Fitting an antibody to a mixed surface on TonB

How does a binder cover greasy side chains without stranding the charges between them? That is the problem posed by this site on the energy transducer TonB from Comamonadaceae, where aromatic rings and prolines sit among arginines and a glutamate. Burying nonpolar surface usually pays, while burying a charge without a partner usually costs.

The target sequence: MVAAPSAAETPQDYKQDAARHLYAAYAPLVRKGKLEPLLYGVAIVETELDVDGKVLGVQILRPPAAPEVGPWIVRMIQAASPLPAPARMGPGRFTEIWLVERAGTFQLDTLSEGQN

The starting antibody Fv: VH: QVQLQQSDAELVKPGASVKISCKASGYDFKYFIIHWAKQKPEQGLEWIGYIIPVEDTTKYNEKFKGKATLTADKSSSTAYMQLNSLTSEDSAVYFCKRELDDHWGQGTTLTVSS VL: DIQMTQSPASLSVSVGETVTITCRASENIDNNLAWYQQKQGKSPQLLVYAADKLADGVPSRFSGSGSGTQYSLKINSLQSEDFGSYYCQHDDYDSLTFGGGTRLEIK

H: and L: mark the binder's heavy and light chains, each numbered sequentially, and residues without a prefix belong to the target. Every structure and outcome here is computed, with nothing measured in the lab. Each variant is built on the reference, the best design so far.

Problem: Does H:p.Tyr31Ile + L:p.Ala55Glu leave the binder holding TonB better or worse than the starting design?

Solution: Better, by prediction, and both edits carry forward. The pose shifts: in CDR-H1, H:Tyr31 lay against Tyr26, Pro28 and Leu29, whereas isoleucine meets Arg75 and Met76 and makes a backbone hydrogen bond to Arg75. In CDR-L2, glutamate forms a salt bridge with Arg102 where alanine had no lasting contact. Either edit could be responsible.

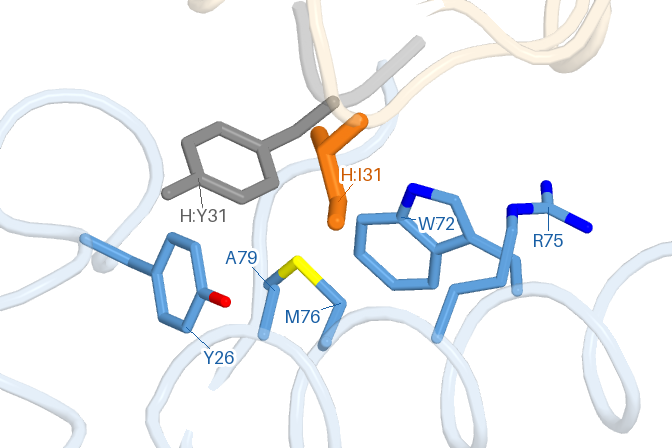
H:p.Tyr31Ile near Tyr26, Arg75 and Met76, with the old binder laid onto the new pose, the old side chain gray, the new one orange and target residues blue. The close-ups each come from a single predicted structure, whose polar contacts are dashed; only those that persist from model to model count as bonds in the text.

Problem: Would swapping the reference for L:p.Tyr93Glu improve binding?

Solution: No, a predicted setback. This CDR-L3 tyrosine rests on Glu68 and Pro71, while glutamate touches Pro67 and Pro71. H:Ile31 also loses its packing against Arg75. These small shifts do not clearly explain the decline.

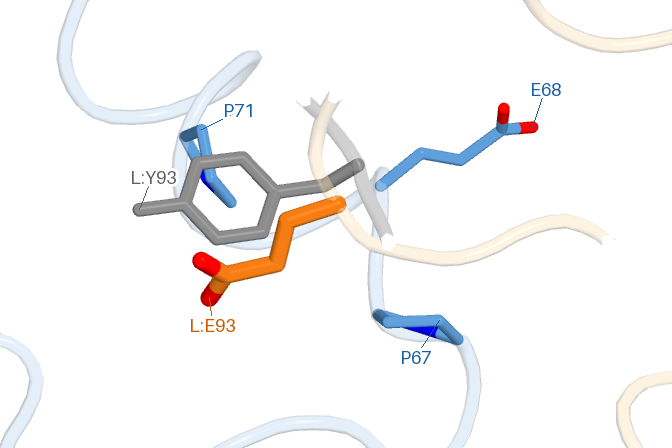
L:p.Tyr93Glu beside Pro67, Glu68 and Pro71.

Problem: Does H:p.Asp101Thr + L:p.Tyr93Ser reduce affinity?

Solution: Yes, predicted affinity falls. In CDR-H3, threonine still touches Arg102 but gives up the aspartate's salt bridge and backbone hydrogen bond to it. The small serine reaches only Pro67. The two effects cannot be separated.

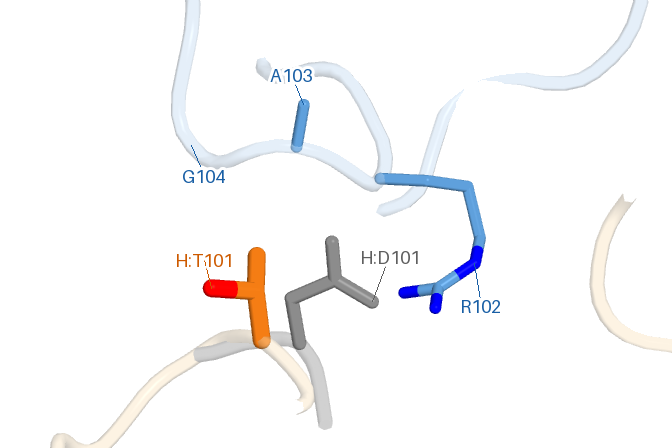
H:p.Asp101Thr beside Arg102, Ala103 and Gly104.

Problem: With L:p.Tyr49Gly, would the complex be more or less stable?

Solution: Much less stable, in the model. This framework tyrosine lies against Tyr40 and Arg102, and glycine keeps neither contact. A broad ring suits both an aromatic neighbor and arginine's flat charged group, which probably explains the cost of removing it.

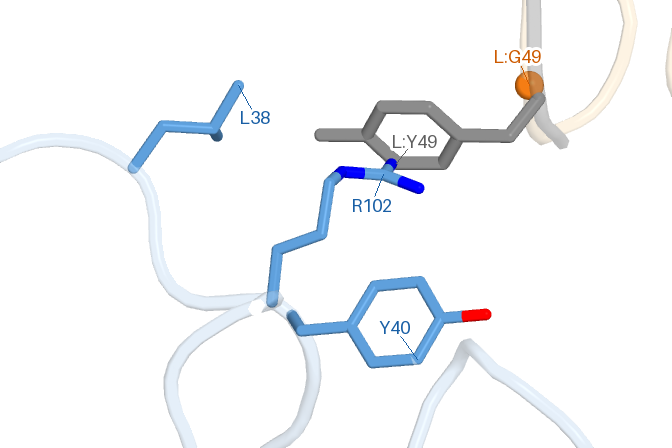
L:p.Tyr49Gly beside Leu38, Tyr40 and Arg102.

Problem: Would H:p.Phe32Glu + H:p.Ile52Leu + H:p.Arg98Asn + H:p.Asp101Tyr compromise the binder's hold?

Solution: Yes, severely, the prediction suggests. No reliable pose emerges, so only the old contacts are known: H:Phe32 in CDR-H1 on Leu29 and Trp72, H:Ile52 in CDR-H2 on Arg75, and CDR-H3's H:Arg98 and H:Asp101 on Ala103 and Arg102. Putting a charge against the nonpolar Leu29 and Trp72 is one plausible culprit.

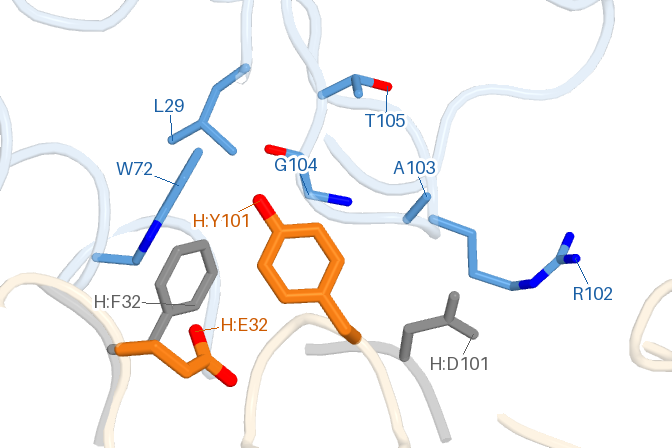
H:p.Asp101Tyr and H:p.Phe32Glu near Leu29, Trp72 and Arg102, with the variant laid onto the earlier pose.

Problem: Is H:p.Glu55Asp + H:p.Glu99Arg likely to strengthen binding?

Solution: No, predicted binding is far weaker, and the model cannot place the binder with confidence. H:Glu55 in CDR-H2 only grazed Arg75, but H:Glu99 in CDR-H3 formed a salt bridge with it. Arginine might suit nearby Glu68, yet would probably repel Arg75.

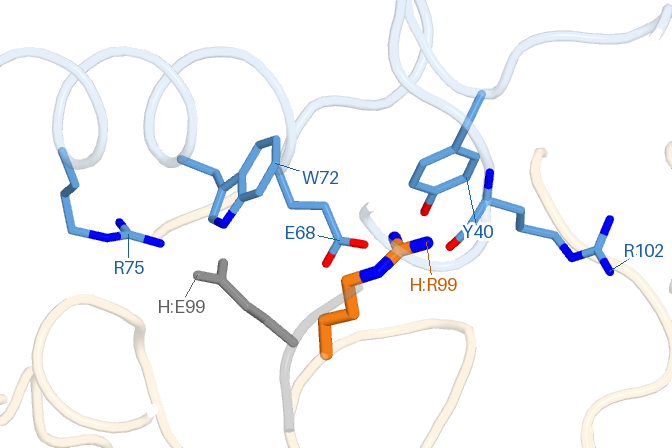
H:p.Glu99Arg near Glu68, Trp72 and Arg75, with the variant laid onto the earlier pose.

Problem: Does H:p.Phe32Asn + H:p.Leu100Tyr + L:p.Asn32Tyr + L:p.Asp56Glu make for better or worse binding?

Solution: Far worse, by prediction, with no dependable pose. In the reference, CDR-H3's H:Leu100 nestles among Tyr40, Glu68 and Trp72, CDR-L1's L:Asn32 touches Pro67, and CDR-L2's L:Asp56 has no steady partner. The tyrosines may crowd the interface, and asparagine may poorly replace the H:Phe32 ring.

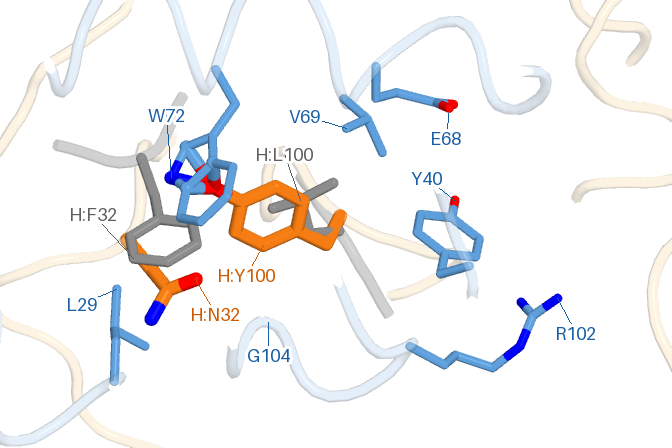
H:p.Leu100Tyr and H:p.Phe32Asn near Leu29, Tyr40, Glu68 and Trp72.

Problem: Would H:p.Ile52Asp + H:p.Asp101Trp + L:p.Asp56Glu + L:p.Tyr93Leu improve on the reference?

Solution: No, a large computed setback that leaves the pose uncertain. The replaced residues include partners of Arg75, Arg102 and Pro71. Tryptophan may be too bulky beside Arg102, though no edit is tested alone.

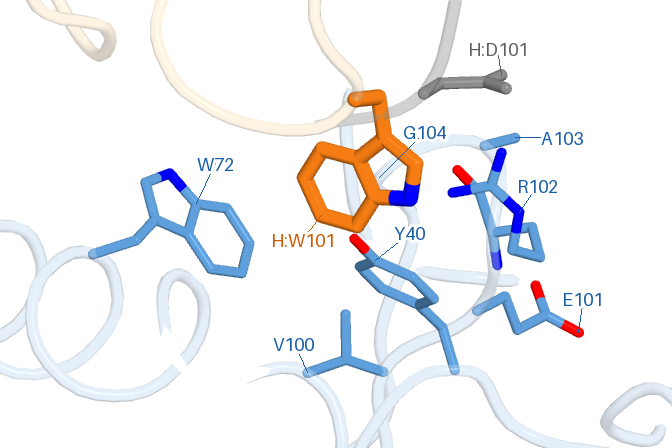
H:p.Asp101Trp near Tyr40, Arg102 and Ala103.

Problem: Does H:p.Leu100Val + L:p.Tyr49Gln lower affinity?

Solution: Yes, predicted affinity drops sharply, and no trustworthy pose remains. Both original residues lean on Tyr40. Valine is shorter than leucine and glutamine lacks a ring, so both could leave that surface less well covered.

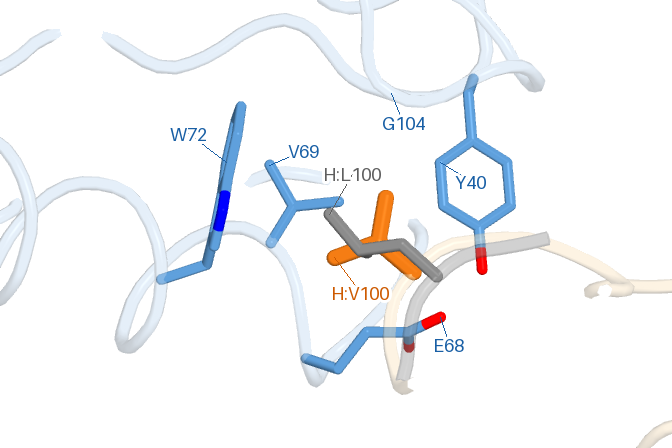
H:p.Leu100Val near Tyr40, Glu68 and Trp72.

Problem: With H:p.Asp28Met + H:p.Phe32Leu + H:p.Ile33Gln + L:p.Asp91Lys, would the complex gain or lose stability?

Solution: It is predicted to lose a great deal. Some contacts look attractive: in CDR-L3, lysine turns a like-charge encounter with Glu68 into a salt bridge and hydrogen bonds to Tyr40, while methionine in CDR-H1 reaches Tyr26 and Leu29. But H:Leu32 misses Leu29, its neighbor H:Gln33 only brushes Arg75, and H:Leu100 leaves Tyr40. The lost packing may outweigh the gains.

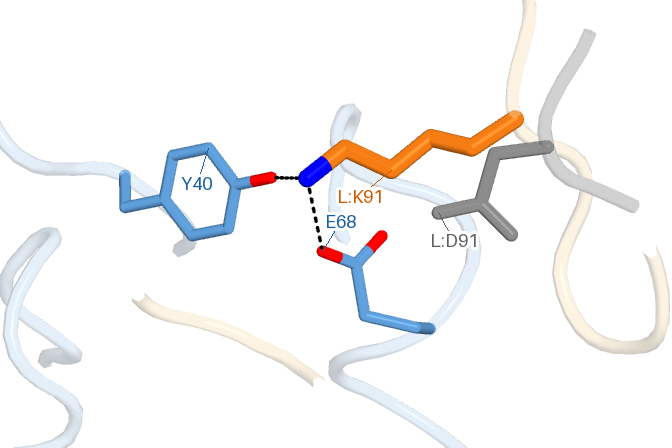
L:p.Asp91Lys beside Tyr40 and Glu68.

Problem: Would H:p.Asp28Glu + L:p.Asn32Tyr loosen the binder's grip?

Solution: Yes, greatly, in a prediction that settles on no reliable pose. H:Asp28 hardly reached Tyr26, and glutamate retains its charge. Tyrosine may not fit where L:Asn32 met Pro67, but the cause is unresolved.

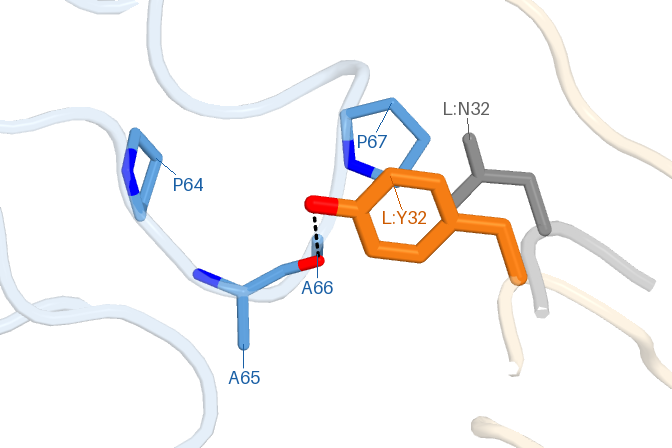
L:p.Asn32Tyr beside Ala65, Ala66 and Pro67.

Problem: Is H:p.Asp28Leu likely to strengthen binding?

Solution: Yes, the model favors it, and it becomes the reference. Where aspartate skimmed Tyr26, leucine settles against Tyr26 and Leu29, and elsewhere H:Glu55 gains a salt bridge with Arg75. A nonpolar side chain seems to suit this helical patch. Methionine made the same local contacts, so its companion edits may have masked a benefit.

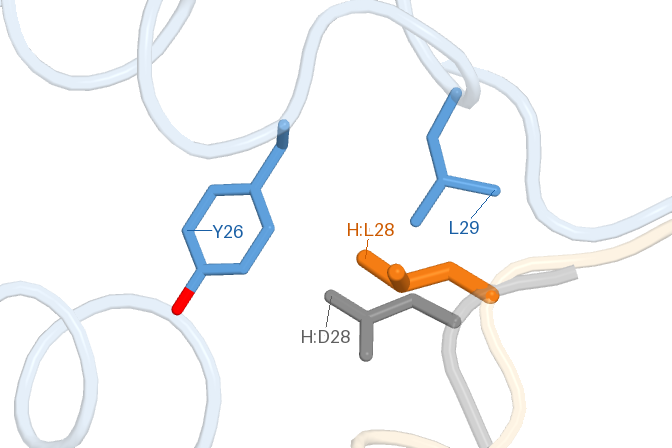
H:p.Asp28Leu beside Tyr26 and Leu29.

Problem: Does H:p.Leu28Gln + H:p.Glu99Pro leave binding better or worse?

Solution: Far worse, as modelled, with no convincing pose. Glutamine puts a polar group back at the Tyr26 and Leu29 patch. Proline removes the charge that paired H:Glu99 with Arg75 and may also distort CDR-H3.

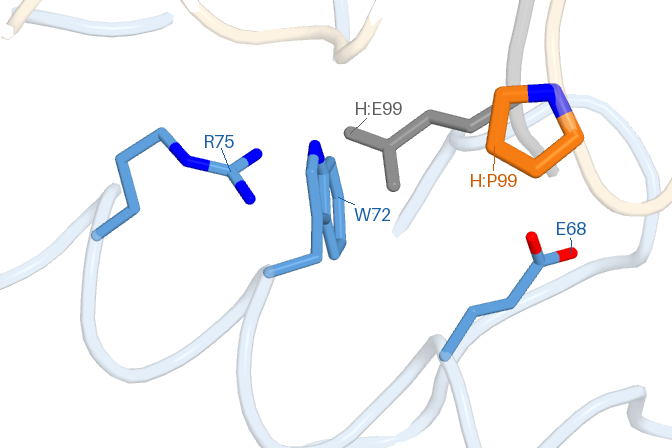
H:p.Glu99Pro near Glu68, Trp72 and Arg75, with the variant laid onto the earlier pose.

Problem: Would trading the reference for H:p.Arg98Asn + H:p.Asp101Gln be a step forward?

Solution: No, a predicted step back. The shorter asparagine loses arginine's hydrogen bond to the Ala103 backbone, and glutamine touches Arg102 but no longer Ala103. Contacts with Arg75 also thin out, so the damage may extend beyond this loop.

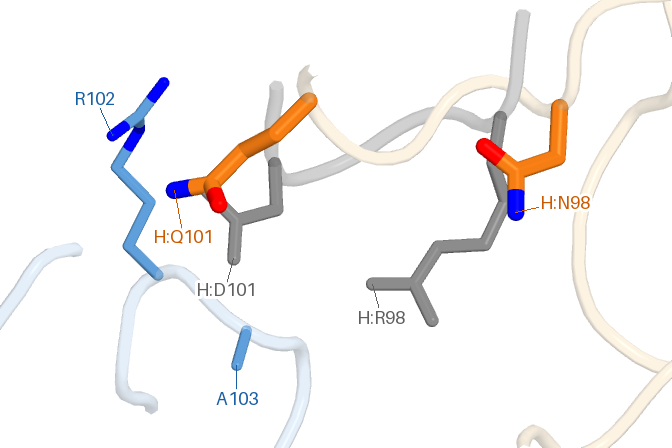
H:p.Asp101Gln and H:p.Arg98Asn beside Arg102 and Ala103.

Problem: Does H:p.Asp101Gly + L:p.Asp91Asn reduce affinity?

Solution: No, predicted affinity rises, and both edits are kept. H:Asp101 rested on Arg102 and Ala103, whereas glycine hydrogen bonds through its backbone to Tyr40 and Glu68. Asparagine removes a negative charge near Glu68. Backbone freedom, reduced repulsion or both may be helping.

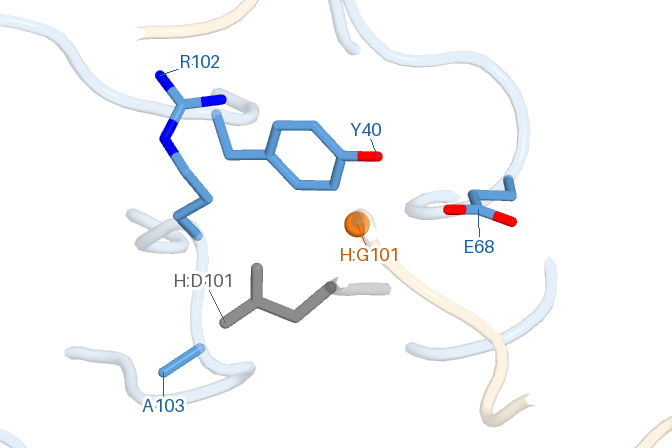
H:p.Asp101Gly near Tyr40, Glu68, Arg102 and Ala103.

Problem: With H:p.Phe32Thr + L:p.Glu55Leu, would the complex be more or less stable?

Solution: Far less stable, by prediction. Threonine offers a hydrogen bond to Trp72 in place of the ring's packing on Leu29, Trp72 and Gly104. Leucine still touches Arg102 but cannot form a salt bridge. Both losses are plausible causes.

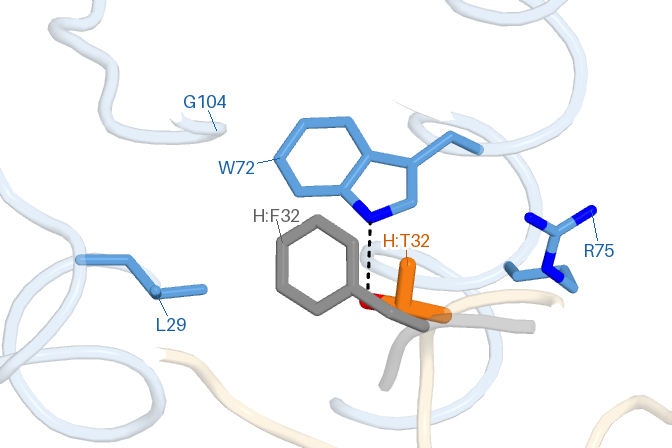
H:p.Phe32Thr near Leu29, Trp72 and Gly104.

Problem: Would H:p.Ile33Ala + H:p.Ile52Val + L:p.Asp30Tyr + L:p.Tyr93Glu compromise the hold?

Solution: Unlikely; the modelled hold tightens, and this becomes the reference. Alanine draws back from Arg75 while valine stays against it, and H:Val54 and H:Glu55 regain contact, perhaps because the smaller side chains make room. Position 30 in CDR-L1 has no steady contact before or after. L:Glu93 keeps Pro67 and Pro71 but drops Glu68. That edit fared worse alone, so it may simply be tolerated here.

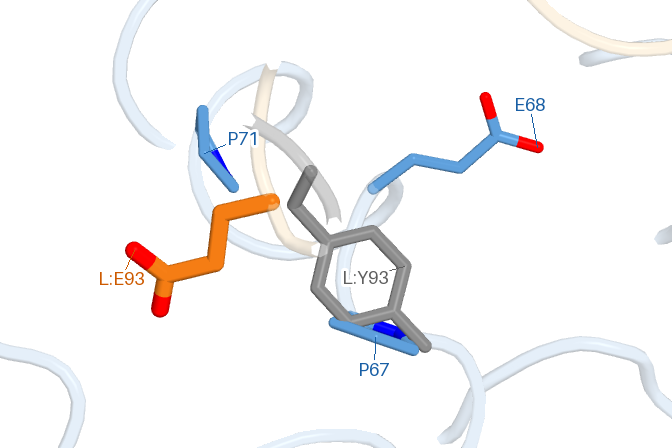
L:p.Tyr93Glu beside Pro67, Glu68 and Pro71, with the old binder laid onto the new pose.

Problem: Is H:p.Phe32Leu likely to strengthen binding?

Solution: No, it is predicted to weaken it greatly. Leucine keeps Trp72 but loses Leu29 and Gly104. With no other edit involved, this suggests that being nonpolar is not enough: the position seems to need the ring's breadth.

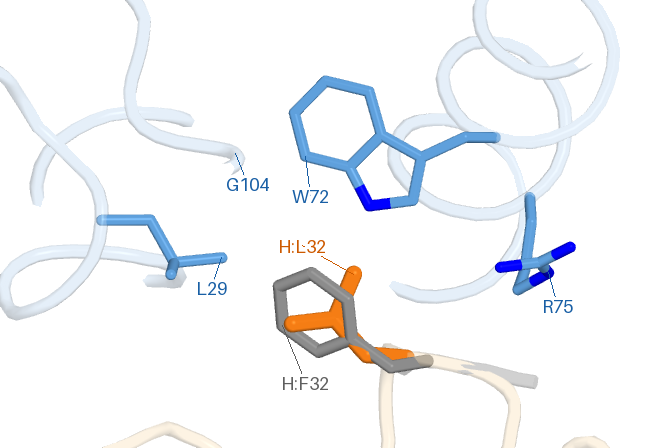
H:p.Phe32Leu near Leu29, Trp72 and Gly104.

The best design is the reference reached with H:p.Ile33Ala + H:p.Ile52Val + L:p.Asp30Tyr + L:p.Tyr93Glu. It also carries H:p.Asp28Leu + H:p.Tyr31Ile + H:p.Asp101Gly + L:p.Ala55Glu + L:p.Asp91Asn. Its predicted binding is far better than the start's, and its interface is modelled with confidence.

Its sequence: VH: QVQLQQSDAELVKPGASVKISCKASGYLFKIFAIHWAKQKPEQGLEWIGYIVPVEDTTKYNEKFKGKATLTADKSSSTAYMQLNSLTSEDSAVYFCKRELGDHWGQGTTLTVSS VL: DIQMTQSPASLSVSVGETVTITCRASENIYNNLAWYQQKQGKSPQLLVYAADKLEDGVPSRFSGSGSGTQYSLKINSLQSEDFGSYYCQHNDEDSLTFGGGTRLEIK

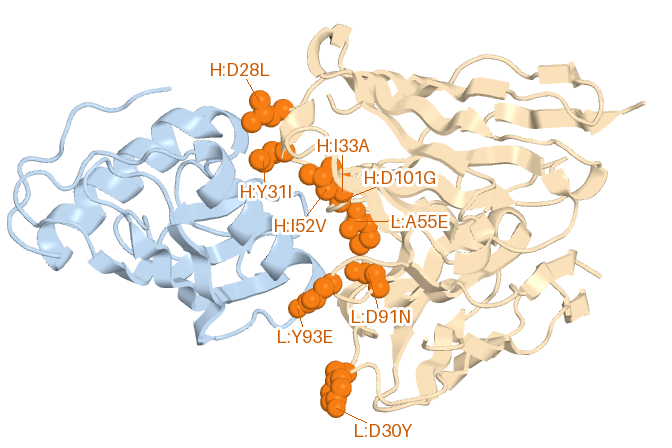
The whole final complex, with the target pale blue, the binder pale orange and side chains that differ from the start as orange spheres.

So what does this target want? The predictions most clearly favor a ring at H:Phe32 spanning Leu29, Trp72 and Gly104, another at L:Tyr49 against Tyr40 and Arg102, and a nonpolar H:Leu28 by Tyr26. Single edits support each of these.

Combined edits give softer evidence for the rest. The favored designs have aliphatic side chains at H:Ile31 against Met76 and H:Leu100 against Tyr40 and Trp72. They answer the arginines with acids, H:Glu99 and H:Glu55 for Arg75 and L:Glu55 for Arg102, and keep H:Arg98 reaching the Ala103 backbone. Glycine at H:101 and a neutral L:Asn91 near Glu68 complete the pattern.

The predictions argue against shrinking either ring, removing the acid at H:99, or adding bulk at H:100, H:101 or L:32. They also warn against counting on a new salt bridge or hydrogen bond to repay lost packing.